Interviewer: The target is a BON domain-containing protein from Planctomycetota, possibly just one domain of it. What site does the binder, an antibody Fv, face?

Designer: A mostly helical surface with hydrophobic and basic residues, beside an acidic loop. All structures and binding changes here are computed, not measured.

Interviewer: The target sequence is: MDLRIQDRASKQIAECVERLVRSRTGGRIRNLKVEVTNREIILSGRTTTYYDKQLATHAALAALEDFSLTNEIEVC

The starting antibody is: VH: EVQLVESGAEVKKPGSSVKVSCKASGGTYPIDRISWVRQAPGQGLEWMGRILVILDITRYAQKFQGRVTITADESTSTAYMELSSLRSEDTAVYYCARLGVTEDGGIRQYWGQGTTVTVSS VL: QSALTQPASVSGSLGQSVTISCTGTSSNIGGGGGVSWYQQHPGKAPNLMIYDNDKQPGVSNRFSGSKSGNTASLTISGLQAEDEADYYCSSLDRSREWVFGGGTKLTVL

This is the structural model for those sequences.
Amino acid sequence: MDLRIQDRASKQIAECVERLVRSRTGGRIRNLKVEVTNREIILSGRTTTYYDKQLATHAALAALEDFSLTNEIEVC
Amino acid sequence: EVQLVESGAEVKKPGSSVKVSCKASGGTYPIDRISWVRQAPGQGLEWMGRILVILDITRYAQKFQGRVTITADESTSTAYMELSSLRSEDTAVYYCARLGVTEDGGIRQYWGQGTTVTVSS
Amino acid sequence: QSALTQPASVSGSLGQSVTISCTGTSSNIGGGGGVSWYQQHPGKAPNLMIYDNDKQPGVSNRFSGSKSGNTASLTISGLQAEDEADYYCSSLDRSREWVFGGGTKLTVL
């Protein structure tokens, strides 16, 4: 599988995880971004509660339990 | 409607291999996983492994590592599970199960009807 | 030996409630692994009832799941004859394998 196909698949997965996280957190995470590379999920954005940050983690892992997760969402 | 149809029952001799197919029809999901679960007569459920179809990423239960191979052919919407070096304790019903994440973030799971594999001398 | 421990059987009378327990370890349920519940009628494939905290579409409000520490519970209220089945819990283990309980046969009296 060439690199262009892998990049496209990773983007599709990232977009799907983003929609799942947005749905589970009620859109309360501003500037939510999901990156998927090398079997790793990276979440970023801003929110006001640690509860929403934890919901984002839970939602992402429920979708892609095979991946490692780094949650960089800022609580401010 | 989402359906999973598995291949027909098989009778095998010890030492041989079996390859079960699982054809999906209906619904397409951005994240789509096919798992294989077996159930010996009168016993509980046992997870064998899964494939994340879009990235061709597999994971096998340690118990089956080295004997099981899970593949998928996206062009035919069909997943396969091959179990080698069969023994009598491999006699079971083999289920495929599809877990998908919908466009709105829902999680859905659908099961095939099961394939009976009998291993006898 | 199943990785998750369930009672072999439970029973209840029509209209009453029962609870089926599912006990794991810190490597699965106790470590934050999501818990799923399956119903299986004789001769049929398992049917997913609850995935983590999400009840599947079409599943009656009589079914509810909870967890605390290493233990998850499925509670079925207002028992009906069709609830008589085998019930399995499952969780994602730290090894990234899905593990199942040994199953619980529910008898409706």

Numbering is sequential along each chain, not by an antibody scheme. We begin with light-chain G34L, in CDR-L1, where glycine has no consistent target contact.

Designer: The modelled interaction gets much stronger, making this the current lead. Leucine rests against target H58 and A62, probably covering helix surface that glycine leaves bare.

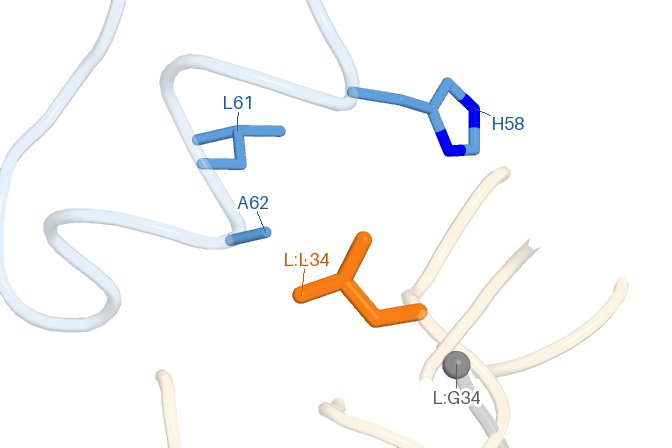
Light-chain G34L beside target H58, L61 and A62, with the old side chain gray, the new one orange and target residues blue. Here and below, any dashes link polar atoms that lie close in one sampled model; the text counts only contacts that most of the models share.

Interviewer: What about heavy-chain G105Y? This CDR-H3 glycine grazes target L20 and R24.

Designer: The predicted effect is neutral, so the lead stands. Tyrosine gains a backbone hydrogen bond to target R24, which apparently adds little.

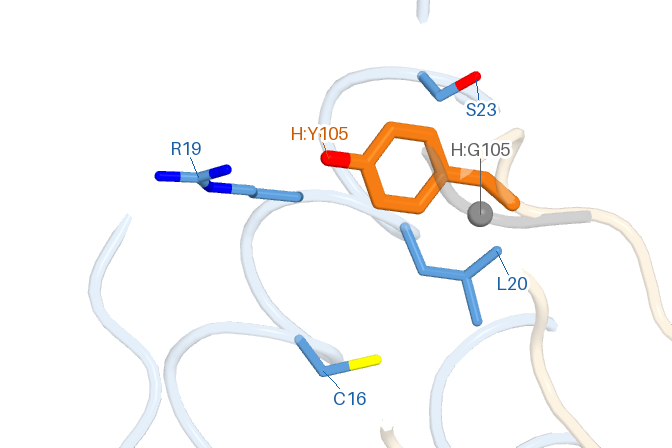
Heavy-chain G105Y with target C16, R19, L20 and S23.

Interviewer: Take heavy-chain L52F + light-chain G32L. The CDR-H2 leucine brushes target L64 and F67, and the CDR-L1 glycine just reaches target H58.

Designer: The pair is computed to be favorable, and both carry forward. Phenylalanine settles against target L64 and F67, while the new leucine makes a backbone hydrogen bond to H58. Light-chain D52 gains a salt bridge with target R24, and heavy-chain I54 loses target I13. A closer fit may explain the gain, but this candidate cannot separate the substitutions.

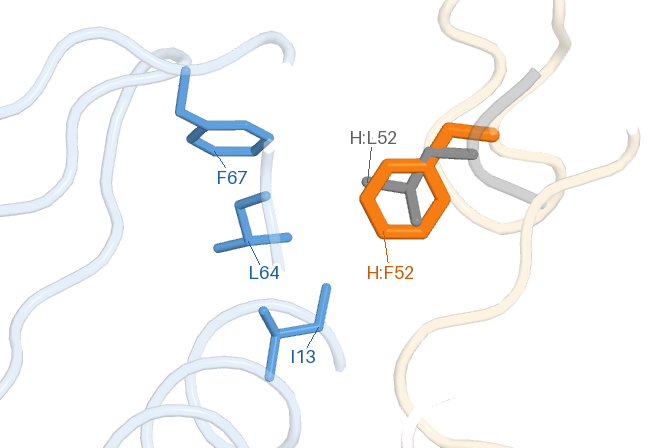
Heavy-chain L52F with target I13, L64 and F67.

Interviewer: And heavy-chain G105M, where glycine now skims only target L20?

Designer: It is predicted to be tolerated, without displacing the lead. Methionine lies along target R19, L20 and S23 and makes a backbone hydrogen bond to R24, while heavy-chain V101 loses target A63. As with tyrosine, added contact brings no clear benefit.

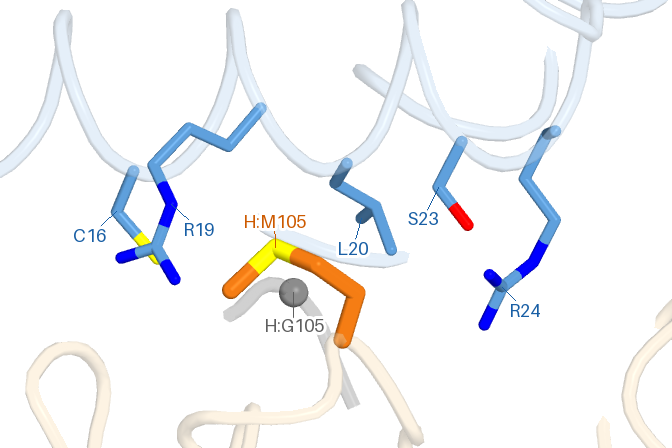
Heavy-chain G105M with target C16, R19, L20, S23 and R24.

Interviewer: Heavy-chain I107L alters a CDR-H3 isoleucine in faint contact with target L20, R24 and A62. What follows?

Designer: The modelled interaction hardly changes, and isoleucine stays. Leucine leans on target L20, but the two isomers probably offer similar hydrophobic surface.

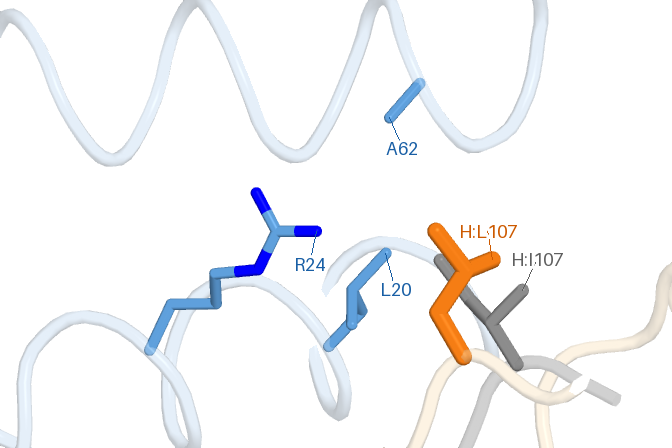
Heavy-chain I107L with target L20, R24 and A62.

Interviewer: How does heavy-chain R33T fare? This CDR-H1 arginine hydrogen-bonds to the backbone of target A62 and A63, and lies against E65 in a salt bridge.

Designer: The predicted effect is positive, giving a new lead. Threonine scarcely reaches target E65, but heavy-chain P30 gains target Q12, and heavy-chain I107 gains target L20 and A62. Heavy-chain L55 and V101 lose target F67 and A63, respectively. Perhaps removing a long side chain that is costly to bury lets neighboring loops settle, outweighing its polar bonds.

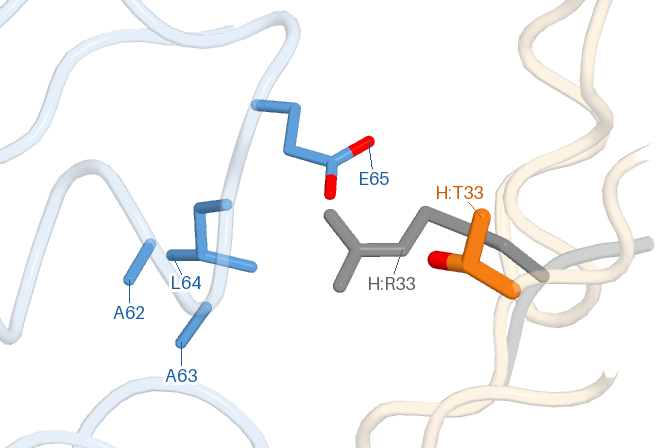
Heavy-chain R33T with target A62, A63, L64 and E65.

Interviewer: What of heavy-chain G106E, at a CDR-H3 glycine with no lasting target contact?

Designer: It is computed to be neutral and is not kept. Heavy-chain V101 picks up target L20, but the glutamate finds no partner, probably facing solvent.

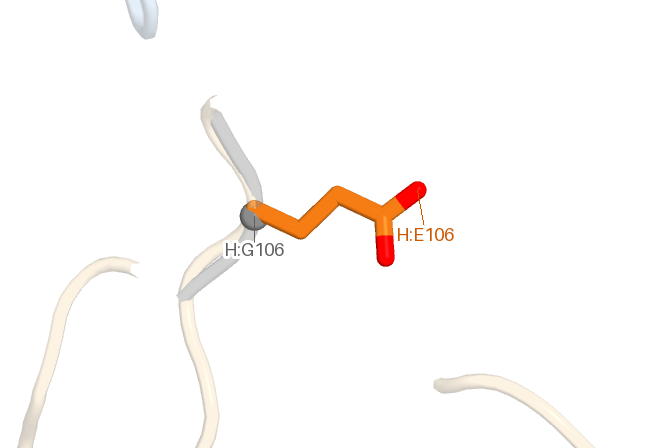
Heavy-chain G106E, with no target residue close enough to draw.

Interviewer: Light-chain L34D replaces the leucine lying against target H58, L61 and A62. What happens?

Designer: The modelled interaction gets much weaker, so leucine stays. Aspartate hydrogen-bonds to target H58 but gives up the packing. Light-chain Y51 also loses its hydrogen bonds to target A62 and E65, and light-chain W98 its packing against target E65. Together with the glycine result, this suggests the patch needs nonpolar bulk, which a short charged side chain cannot supply.

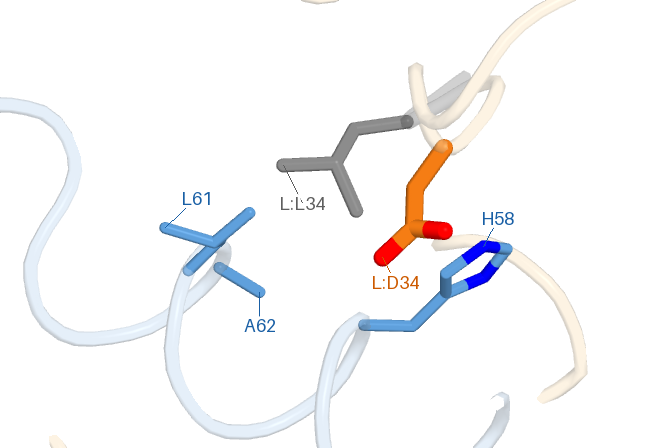
Light-chain L34D with target H58, L61 and A62.

Interviewer: And heavy-chain I31F? That CDR-H1 isoleucine sits among target I13, C16, A63 and L64.

Designer: It is predicted to be damaging, and the lead holds. Phenylalanine keeps those contacts except A63. Heavy-chain P30 loses target Q12, though heavy-chain V101 gains target L20. The ring is probably too bulky to seat as well.

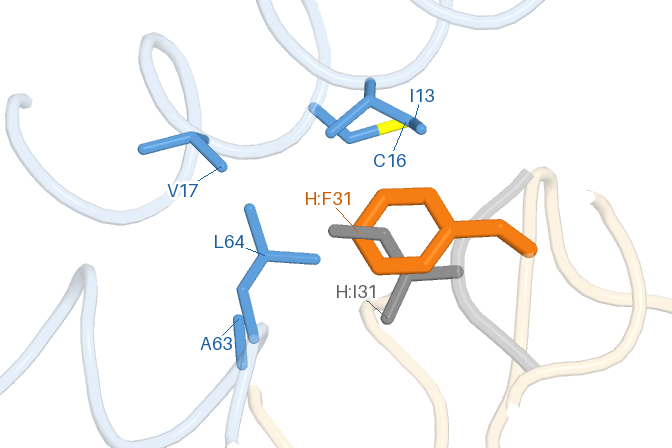
Heavy-chain I31F with target I13, C16, V17, A63 and L64.

Interviewer: Heavy-chain F52L restores leucine where phenylalanine contacts target I13, L64 and F67. How does it compare?

Designer: The computed interaction is about the same, so phenylalanine remains. Leucine only brushes target L64 and F67, but heavy-chain L55 gains target F67 and heavy-chain V101 gains target L20 and A63, possibly compensating. This hints that light-chain G32L mattered more in the earlier pair, although the background has since changed.

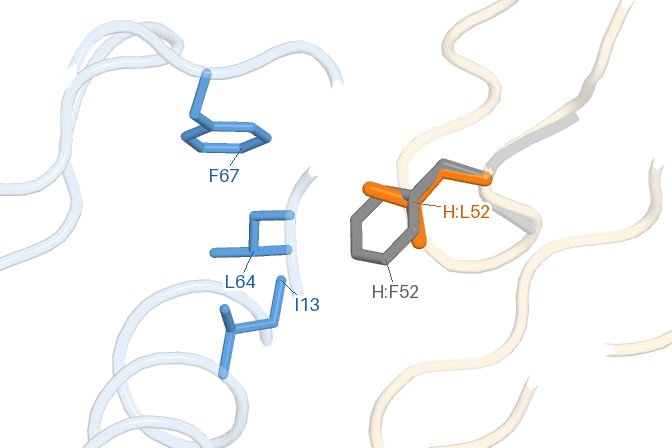
Heavy-chain F52L with target I13, L64 and F67.

Interviewer: What does light-chain D54I do? This CDR-L2 aspartate is in marginal contact with target R24.

Designer: It is predicted to be tolerated, leaving the lead unchanged. Isoleucine rests on target R24, heavy-chain V101 gains target L20 and A63, and heavy-chain I107 loses target A62. Nonpolar contact may roughly replace a loose charge attraction.

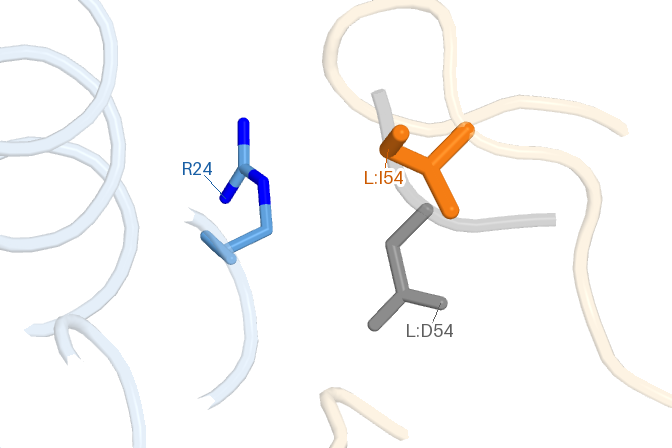
Light-chain D54I with target R24.

Interviewer: Consider heavy-chain P30Y, at a CDR-H1 proline resting against target Q12.

Designer: The predicted effect is negligible, and proline stays. Tyrosine makes a backbone hydrogen bond to target Q12, contacts C16 and R19, and hydrogen-bonds to R19. Heavy-chain I54 gains target Q12, but heavy-chain I31 loses target A63 and L64, so gains and losses may cancel.

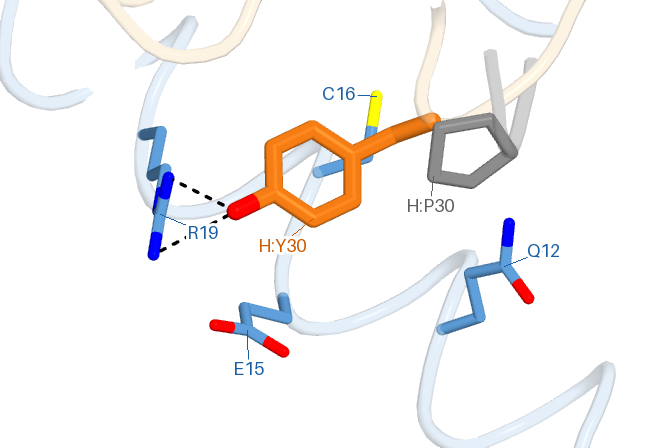
Heavy-chain P30Y with target Q12, E15, C16 and R19.

Interviewer: And heavy-chain I31V + light-chain L32I? The isoleucine contacts target I13, C16, A63 and L64, and the leucine has its backbone hydrogen bond to target H58.

Designer: Together they are computed to be neutral, and neither is kept. Valine contacts target Q12, I13 and C16, and the bond to H58 survives, plausibly because it uses backbone. Heavy-chain I54, L55 and T102 gain contacts with target Q12, F67 and R19, respectively, while heavy-chain P30 loses target Q12. These shifts may offset valine's shorter reach.

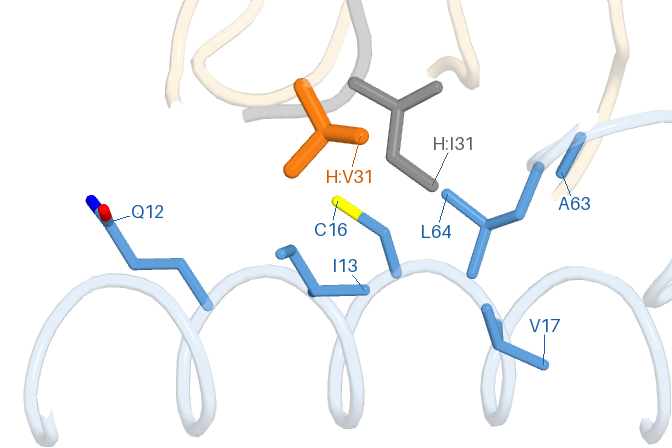
Heavy-chain I31V with target Q12, I13, C16, V17, A63 and L64.

Interviewer: What about heavy-chain G100I, at a CDR-H3 glycine with no stable target contact?

Designer: It is predicted to be advantageous and joins the current lead. Isoleucine has no stable target contact either. Heavy-chain V101 gains target L20, but that also happens in candidates that do not improve, so the contacts do not explain this. Replacing glycine might stiffen the loop.

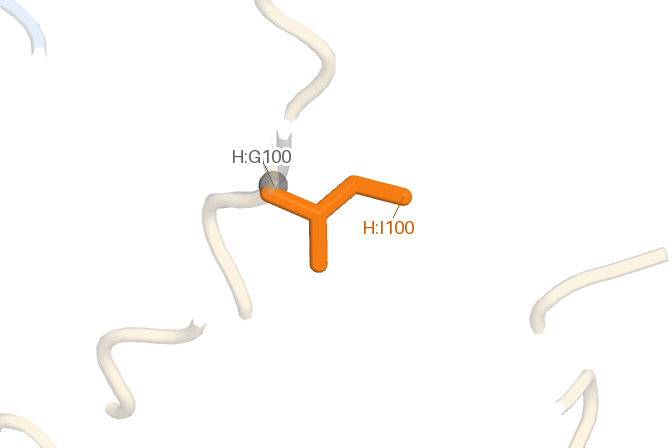
Heavy-chain G100I, with no target residue close enough to draw.

Interviewer: Heavy-chain R59H changes a CDR-H2 arginine that forms a salt bridge with target D66. The result?

Designer: The modelled interaction holds steady, and arginine is retained. Histidine hydrogen-bonds to target D66, so a polar partner may be enough.

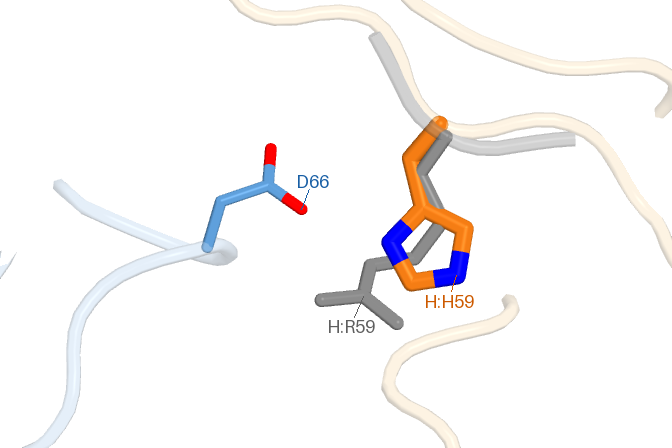
Heavy-chain R59H with target D66.

Interviewer: Take heavy-chain I107Q + light-chain R96M. The isoleucine lies against target L20 and A62, and the CDR-L3 arginine hydrogen-bonds to the backbone of target E65 and F67.

Designer: The predicted effect is negative, so both are dropped. Glutamine trades packing for a hydrogen bond to the backbone of target A62, and methionine trades hydrogen bonds for packing against target E65. Heavy-chain I31 gains target V17, while light-chain L34 loses target L61. Either trade, or both, could be responsible.

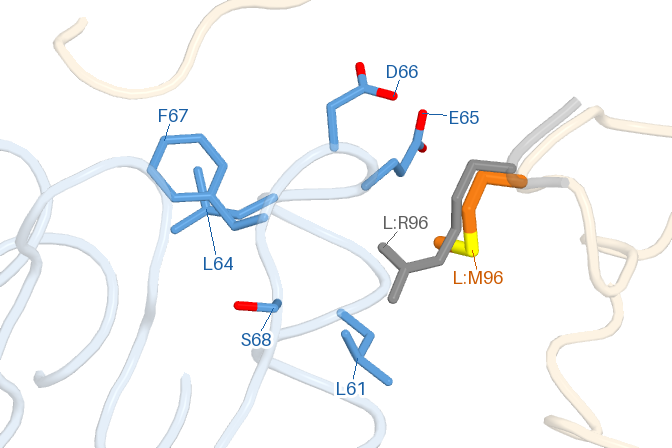
Light-chain R96M with target L61, L64, E65, D66, F67 and S68.

Interviewer: And light-chain G33S, where a CDR-L1 glycine grazes target H58?

Designer: It is computed to be neutral, and the lead stands. Serine also just grazes H58. Nearby changes may balance out: among them, heavy-chain R50 gains a hydrogen bond to the backbone of target E65, heavy-chain R59 loses its salt bridge, and light-chain L32 swaps its bond to target H58 for contact with target T57.

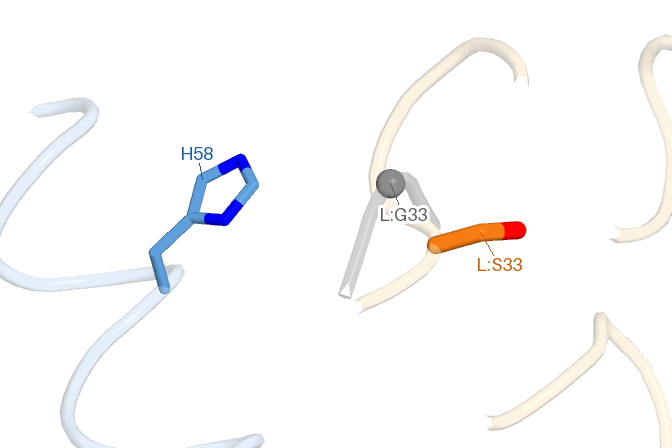
Light-chain G33S with target H58.

Interviewer: Which candidate is best overall?

Designer: The one with heavy-chain R33T + L52F + G100I and light-chain G32L + G34L. Its modelled interaction is much stronger than the starting antibody's, and its interface is confidently predicted.

Its sequence is: VH: EVQLVESGAEVKKPGSSVKVSCKASGGTYPIDTISWVRQAPGQGLEWMGRIFVILDITRYAQKFQGRVTITADESTSTAYMELSSLRSEDTAVYYCARLIVTEDGGIRQYWGQGTTVTVSS VL: QSALTQPASVSGSLGQSVTISCTGTSSNIGGLGLVSWYQQHPGKAPNLMIYDNDKQPGVSNRFSGSKSGNTASLTISGLQAEDEADYYCSSLDRSREWVFGGGTKLTVL

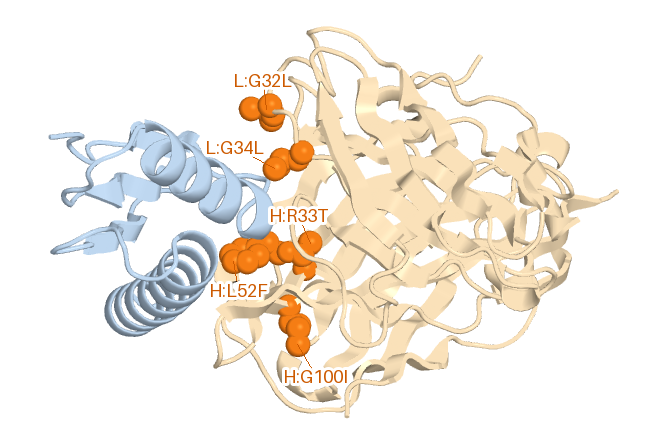
The whole final complex, with the target pale blue, the binder pale orange and side chains that differ from the start as orange spheres.

Interviewer: So what does this target want from a binder?

Designer: Most clearly, the predictions favor leucine at light-chain 34, covering target H58, L61 and A62. They also favor a branched aliphatic residue at heavy-chain 31, against target I13 and C16, with hydrophobic CDR-H2 residues alongside. Threonine is preferred to arginine at heavy-chain 33, and isoleucine to glycine at heavy-chain 100, probably for indirect reasons.

In the best model, heavy-chain R50 and R59 and light-chain Y51, R96 and W98 give polar partners to the target loop around E65 and D66, while light-chain D52 and D54 meet target R24.

The predictions argue against aspartate or glycine at light-chain 34, phenylalanine at heavy-chain 31, and giving up heavy-chain I107 and light-chain R96 together. Larger side chains at heavy-chain 30 and 105 add contacts without a predicted gain.